The target was IS66 family insertion sequence element accessory protein TnpB.

Target sequence: MLRPSNEVQVFLYVQPVDMRKSIDGLSALVEQEMALSPSMAALFVFCNRGRDKIKLLCWERNGFIVWYKRLEKQRFRWPSSHETLSLTGQELNWLLDGFDLFNNQPHSRVYFESVT

Starting antibody Fv, numbered sequentially along each chain: VH: QVQLVQSGAEVKKPGSSVKVSCKASGGNFSKYSIHWVRQAPGQGLEWMGIIVISKDKAYYNQRFKGRVTITADESTSTAYMELSSLRSEDTAVYYCARGAVPISEDGEMDVWGQGTLVTVSS VL: DIVMTQTPLSLSVTPGQPASISCRSSQSLQDSDGDDWLHWYLQKPGQSPQLLIYEVSYRDSGVPDRFSGSGSGTDFTLKISRVEAEDVGVYYCMQGTKRPHTFGQGTKLEIK

Predicted structure:
Amino acid sequence: MLRPSNEVQVFLYVQPVDMRKSIDGLSALVEQEMALSPSMAALFVFCNRGRDKIKLLCWERNGFIVWYKRLEKQRFRWPSSHETLSLTGQELNWLLDGFDLFNNQPHSRVYFESVT
Amino acid sequence: QVQLVQSGAEVKKPGSSVKVSCKASGGNFSKYSIHWVRQAPGQGLEWMGIIVISKDKAYYNQRFKGRVTITADESTSTAYMELSSLRSEDTAVYYCARGAVPISEDGEMDVWGQGTLVTVSS
Amino acid sequence: DIVMTQTPLSLSVTPGQPASISCRSSQSLQDSDGDDWLHWYLQKPGQSPQLLIYEVSYRDSGVPDRFSGSGSGTDFTLKISRVEAEDVGVYYCMQGTKRPHTFGQGTKLEIK
């Protein structure tokens, strides 16, 4: 999978994660820390402390897939909350492109100005 | 901010045991790992082992041949390292250090205790 | 066990001048994902070690930008662009790739 669908459900684990974790380790995080089923129809997203490495975990028919991306020069703009965040696939794609999720507001400014 | 405060210096005879404590304040003790590292006088650093507190799982450097036991008490936010069958070459400063990444079996040590001098003399 | 070899073991530097410390491992520190787990610590006189650089090149919080790390595989370097009096102490590299984790012998940095 090169990029997730814009419509997929995404859960982002905000705390830093040891990128040496793979399927079993990441699945345990989903169950124990996020209180979610790792086999549900969703993508689970994890990032390292340095914010240059990301892993996505998903269940696909009969198994788990782990997708790994390392930035060569830059860092992801990762949220600073202590909670799991629910995102759309579109919001995840913005994060993967290096956008700040909280400052990315397409076209909402146009609606606000039109109403007033 | 996390702080690690260790128990005081000890003088021990060969063949005895020592148990060094490492009390954490601040942060979420149970989600992190605690490493133990020692330094003999005038020497470098030697990694002894790690406990992943939430899993109650410890891993040891085999050089100590089962003489080291690392435990943690979540209720007091305290980790312990016990070294048995002490020898004169075990004279060292013993450090505890926190792994920087939660729920990690390995990681960089971002917070260190002040060290505990253990002297083993005949 | 992975043997970590530092050079030089001692370094005397005029204030304001650069310093460079090499760290070589007996085997690759690259994990199965291609990441190197090499860290640098400073132990100032009379103090506990403190983390300087993690994962080869990332400065820990509060570490001045005159410190930089580089390298891959088996060869790694810590550089100080302009040495200051507060930089005196012993520098250690450490590998976190395989247990037991192992340190280099240390490099003592002194001011001329």

Every structure and outcome here is a computed prediction, not a lab measurement.

The first design combined light-chain W37E and Y54Q. Trp37 had rested against target Arg20, and Tyr54 against target Arg49 and Gly50. The predicted verdict was a severely impaired binder, so the start remained the current lead. The variant could not be placed reliably on the target. Losing two aromatic surfaces probably removed important packing, though neither swap could be blamed alone.

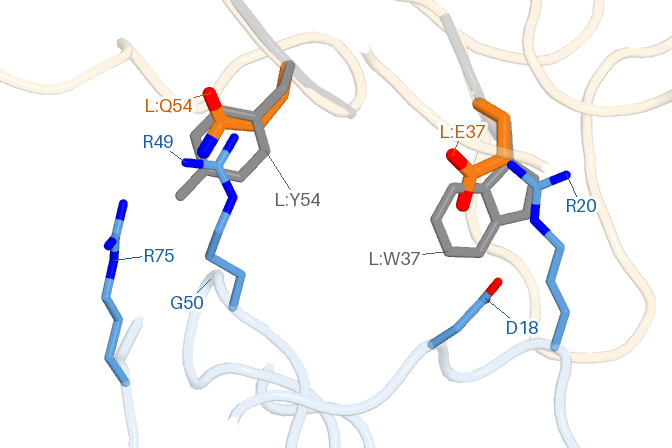
Light-chain W37E and Y54Q, overlaid on the earlier pose near target Arg20, Arg49 and Gly50, with old side chains gray, new ones orange and target residues blue. Here and below, any dashes link polar atoms that lie close in one sampled model; the discussion ignores those that don't recur across predictions.

Heavy-chain P102F came with light-chain Y54E. Pro102 had only grazed target Pro16, while Tyr54 lay on target Arg49 and Gly50. The pair yielded a far looser predicted binder than the current lead. No dependable pose emerged to explain why, although replacing proline might have changed the shape of CDR-H3.

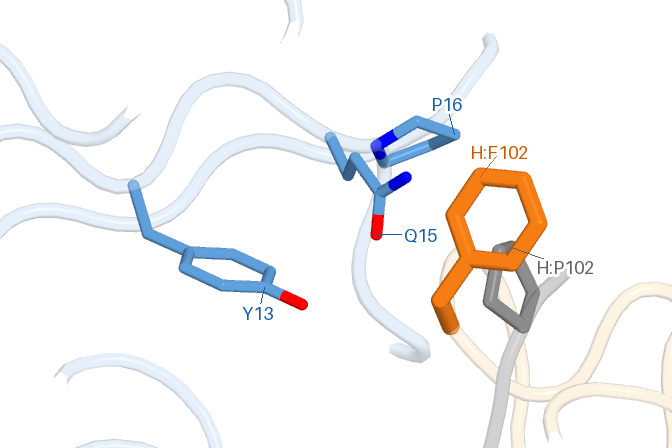
Heavy-chain P102F, overlaid on the earlier pose near target Tyr13, Gln15 and Pro16.

Light-chain D33M replaced a CDR-L1 aspartate that formed a salt bridge with target Lys55 and touched target Tyr68. In silico, affinity was on par with the current lead. Methionine kept the tyrosine contact and lost the bridge, suggesting that the charge was dispensable or that nonpolar packing compensated. The swap was not kept.

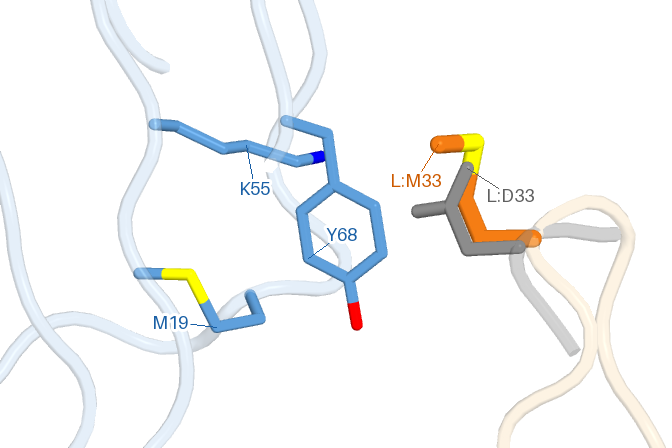
Light-chain D33M beside target Met19, Lys55 and Tyr68.

The next design paired heavy-chain I103L with light-chain D33E. Ile103, in CDR-H3, had made a backbone hydrogen bond to target Lys21 and leaned on target Glu33, while Asp33 met target Lys55 and Tyr68. This binder was predicted to grip more firmly and became the current lead. Both new residues repeated the old contacts, which left the gain unexplained.

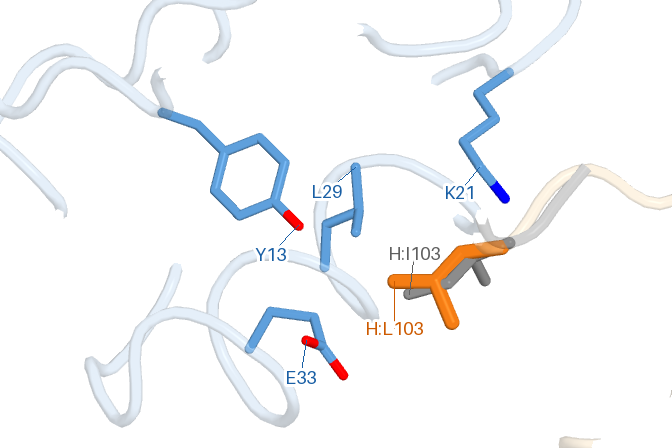
Heavy-chain I103L among target Tyr13, Lys21, Leu29 and Glu33.

Light-chain Y54E was then tried alone, replacing the CDR-L2 tyrosine that lay against target Arg49. It outperformed the current lead in the prediction and was carried forward. Glu54 kept the packing and added a salt bridge to Arg49, as did heavy-chain Asp110. Light-chain Glu55 gained a hydrogen bond to target Asn48 but approached the like charge of target Asp52, which light-chain Tyr58 let go. Better charge pairing around Arg49 was the likely benefit, and the result cast suspicion on P102F in the earlier pair, although the background had changed.

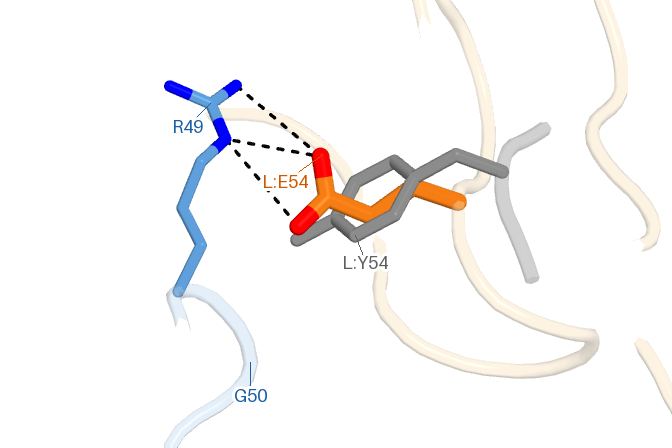
Light-chain Y54E beside target Arg49 and Gly50.

Light-chain S57E changed a CDR-L2 serine that just brushed target Arg75. The computed verdict was an impaired binder relative to the current lead. Glu57 found no lasting partner on the target. A nearby arginine was apparently not enough to create a salt bridge, and the extra acid may have been unwelcome in an already acidic loop.

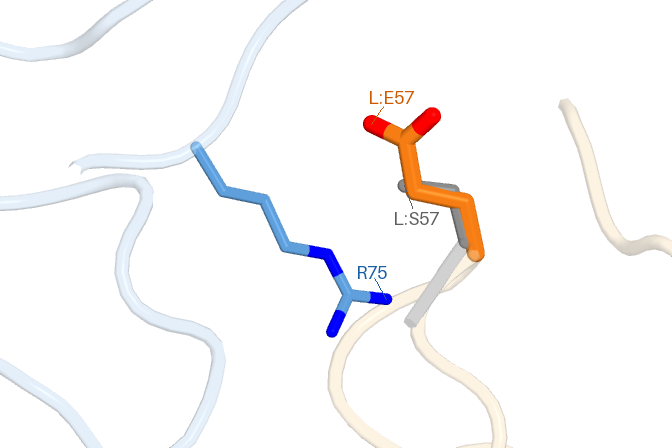
Light-chain S57E near target Arg75.

Light-chain G96D replaced a CDR-L3 glycine whose backbone hydrogen-bonded to target Arg20. It yielded a tighter predicted binder, which became the current lead. Asp96 preserved that bond and added a salt bridge to the same arginine. This plausibly outweighed the loss of the bridge between light-chain Asp35 and target Lys53.

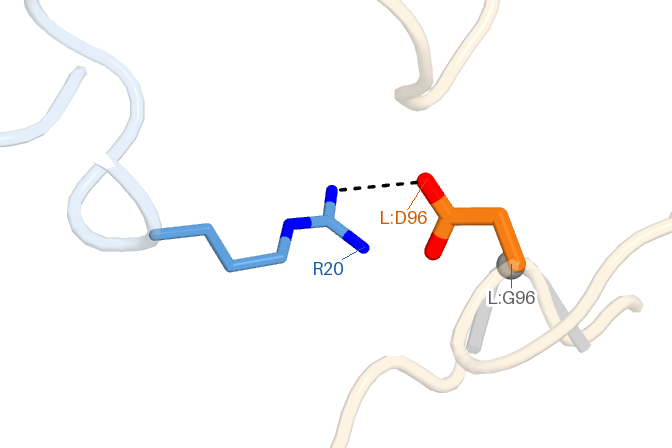
Light-chain G96D beside target Arg20.

Light-chain Y58N and D60E were made together. Tyr58 had lain against target Gly50 and Arg75, and framework Asp60 had paired with target Arg49. Computed affinity improved over the current lead, and both swaps were kept. Asn58 touched Gly50 and hydrogen-bonded to target Asp52. Glu60 maintained the Arg49 bridge, while heavy-chain Glu108 lost its own. Either the new hydrogen bond or the longer acid's reach could have helped.

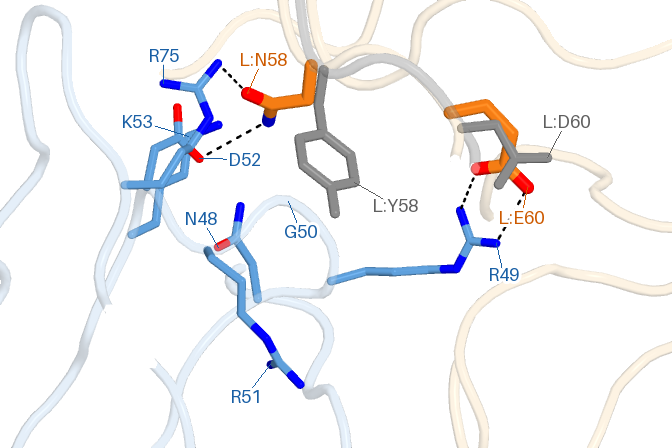
Light-chain Y58N and D60E with target Arg49, Gly50, Asp52 and Arg75.

Another design carried light-chain D35I and N58D. Asp35 had contacted target Lys53, hydrogen-bonded to target Tyr68 and bridged to target Arg70, while Asn58 met target Gly50 and Asp52. The modelled grip was less firm than the current lead's. Ile35 retained the packing but neither polar bond. Asp58 gained salt bridges to target Lys53 and Arg75, yet sat close to the negative Asp52. The lost bonds, the repulsion or both probably cost more than the new bridges returned.

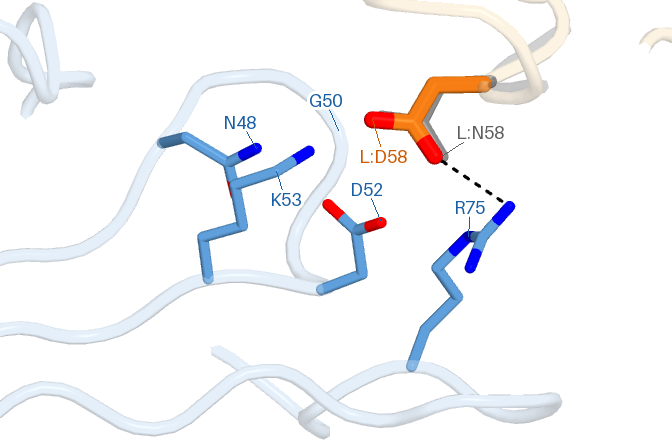
Light-chain N58D among target Gly50, Asp52, Lys53 and Arg75.

Heavy-chain V101G was paired with light-chain W37Y. Val101 had nestled against target Pro16, Val17, Asp18 and Arg49, and Trp37 against target Arg20. This set underperformed the current lead in the prediction. Tyr37 still reached Arg20, but Gly101 merely skimmed Pro16. Heavy-chain Leu103 also lost its packing against target Glu33, and heavy-chain Ser104 its hold on Asp18. Removing the valine may have loosened that stretch of CDR-H3.

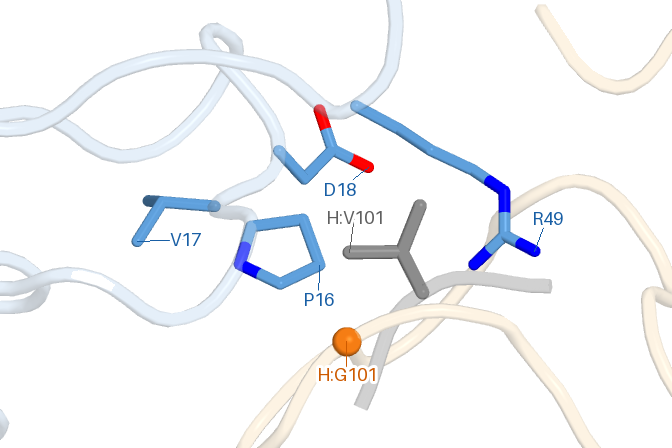
Heavy-chain V101G with target Pro16, Val17, Asp18 and Arg49.

Heavy-chain A100F and light-chain W37Q changed residues that sat against target Arg49 and Arg20, respectively. Against the current lead, the predicted verdict was a greatly impaired binder. Both replacements kept those contacts and Phe100 also reached target Pro16, but heavy-chain Val101 lost Pro16 and Arg49. The bulky ring may have displaced its neighbour, and glutamine may have been a poor substitute for tryptophan's broad face.

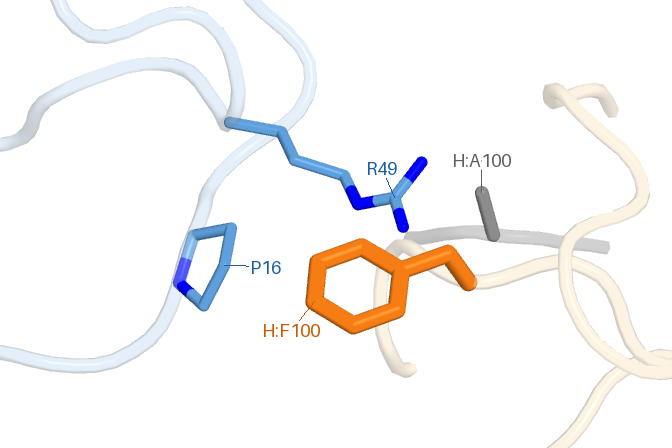
Heavy-chain A100F beside target Pro16 and Arg49.

Light-chain E54Y restored tyrosine where glutamate had packed against and bridged to target Arg49. It yielded a predicted binder equivalent to the current lead, so Glu54 stayed. Tyr54 covered target Arg49 and Gly50, heavy-chain Glu108 took over from Asp110 in pairing with that arginine, and light-chain Asn58 lost its hydrogen bond. Glutamate's earlier advantage seemed to depend on its surroundings, which now included the swaps at light-chain 58 and 60.

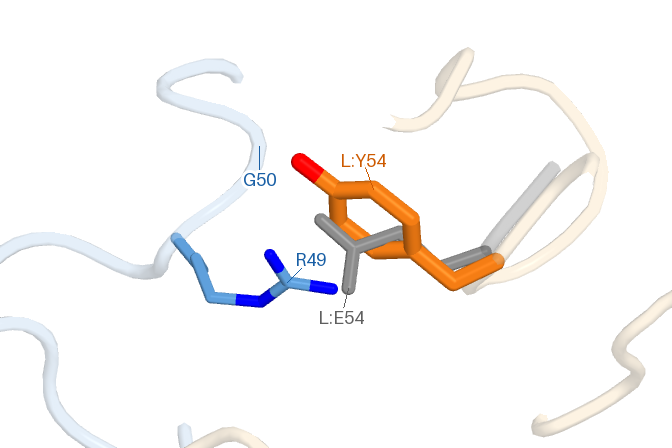
Light-chain E54Y beside target Arg49 and Gly50.

Heavy-chain P102V was combined with light-chain N58K. Pro102 had lightly touched target Pro16, and Asn58 had met target Gly50 and Asp52. The variant was expected to grip far less firmly than the current lead. Val102 made only glancing contacts, while Lys58 bridged to Asp52 but approached the positive target Lys53. Heavy-chain Val101 slipped off Pro16. Repulsion may have contributed, though a second large drop involving Pro102 suggested that the proline supported the loop's shape.

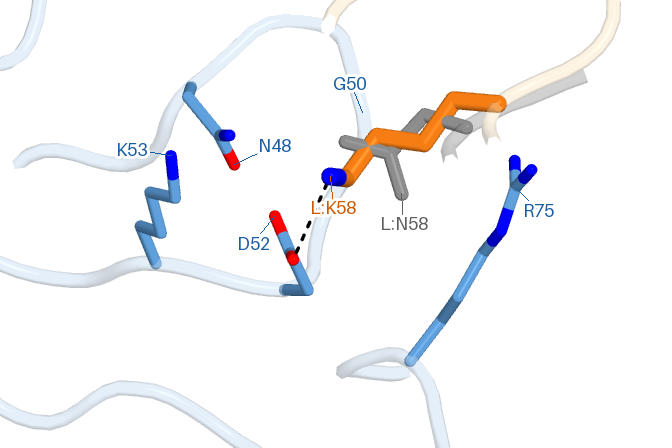
Light-chain N58K among target Gly50, Asp52 and Lys53.

Heavy-chain V101K and S104A altered the valine lying across target Pro16, Val17, Asp18 and Arg49, and the serine hydrogen-bonded to Asp18. In silico, affinity declined relative to the current lead. Lys101 formed a salt bridge with Asp18 but gave up the other packing and neared the positive target Arg20. Ala104 touched Asp18 without the hydrogen bond. The new charge pair apparently could not cover those costs.

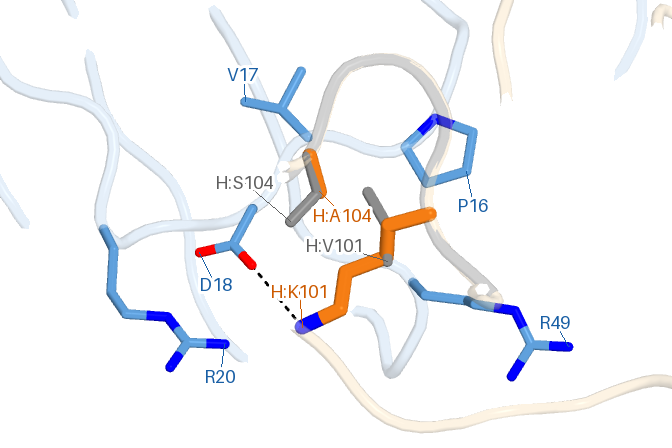
Heavy-chain V101K and S104A with target Pro16, Val17, Asp18, Arg20 and Arg49.

Light-chain G34E added a side chain where CDR-L1 made a backbone hydrogen bond to target Arg70. It matched the current lead in the prediction and was not adopted. Glu34 kept the bond and formed no salt bridge, consistent with a contact that depended little on the side chain.

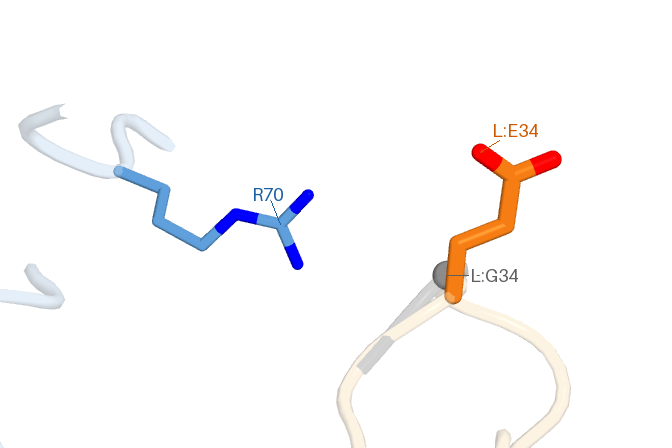
Light-chain G34E beside target Arg70.

Light-chain G34S and D96G changed residues with backbone hydrogen bonds to target Arg70 and Arg20, respectively, and Asp96 had also supplied a salt bridge. The computed verdict was an equivalent binder, leaving the current lead in place. Both backbone bonds survived, while the bridge disappeared. Given the earlier gain from G96D, either serine compensated or the bridge mattered less in this background. The contacts did not settle which.

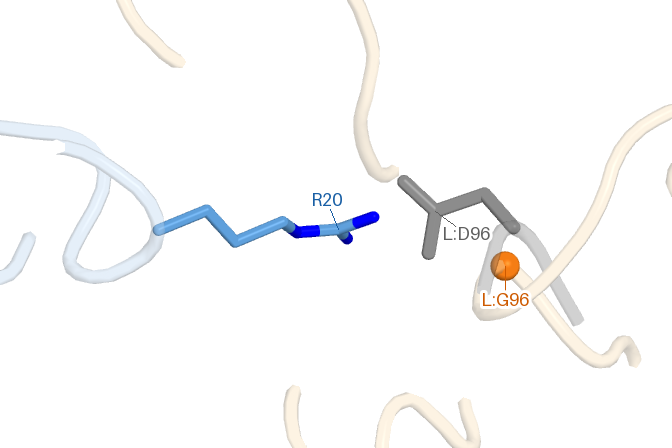
Light-chain D96G beside target Arg20.

Light-chain W37Y, on its own, replaced the framework tryptophan resting on target Arg20. It yielded predicted binding equivalent to the current lead and was not kept. Tyr37 made the same contact, so another aromatic ring appeared sufficient. That pointed to heavy-chain V101G as the likely liability when the two had been combined.

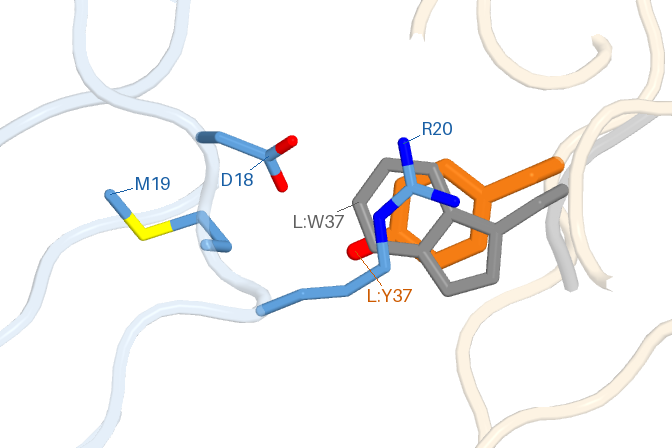
Light-chain W37Y near target Asp18, Met19 and Arg20.

The best design overall carried heavy-chain I103L and light-chain D33E, Y54E, Y58N, D60E and G96D. It was predicted to bind far better than the start, with a confidently modelled interface.

Final sequence: VH: QVQLVQSGAEVKKPGSSVKVSCKASGGNFSKYSIHWVRQAPGQGLEWMGIIVISKDKAYYNQRFKGRVTITADESTSTAYMELSSLRSEDTAVYYCARGAVPLSEDGEMDVWGQGTLVTVSS VL: DIVMTQTPLSLSVTPGQPASISCRSSQSLQDSEGDDWLHWYLQKPGQSPQLLIEEVSNRESGVPDRFSGSGSGTDFTLKISRVEAEDVGVYYCMQDTKRPHTFGQGTKLEIK

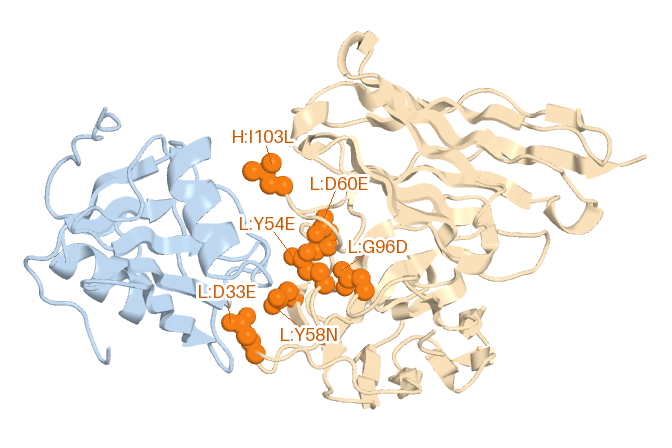
The whole final complex, with the target pale blue, the binder pale orange and side chains that differ from the start as orange spheres.

The predictions favored acids placed where they could pair with the target's basic residues. Light-chain Glu54 and Glu60 and heavy-chain Asp110 surrounded target Arg49, while light-chain Glu33, Asp35, Glu55 and Asp96 met target Lys55, Arg70, Lys53 and Arg20, respectively. Not every bridge was needed: in the backgrounds tried, the light chain tolerated methionine at 33, tyrosine at 54, and glycine at 96 alongside Ser34.

For packing and hydrogen bonds, they favored an aromatic ring at light-chain 37 and a CDR-H3 with small Ala100, nonpolar Val101 and Leu103, rigid Pro102 and the hydroxyl of Ser104. Neutral asparagine suited light-chain 58, near the opposite charges of target Asp52 and Lys53, while light-chain 34 was permissive. They disfavored an acid at light-chain 57 and, on the less certain evidence of paired swaps, either charge at light-chain 58, a nonpolar residue at light-chain 35, a nonaromatic one at light-chain 37, and reshaping heavy-chain positions 100 to 102.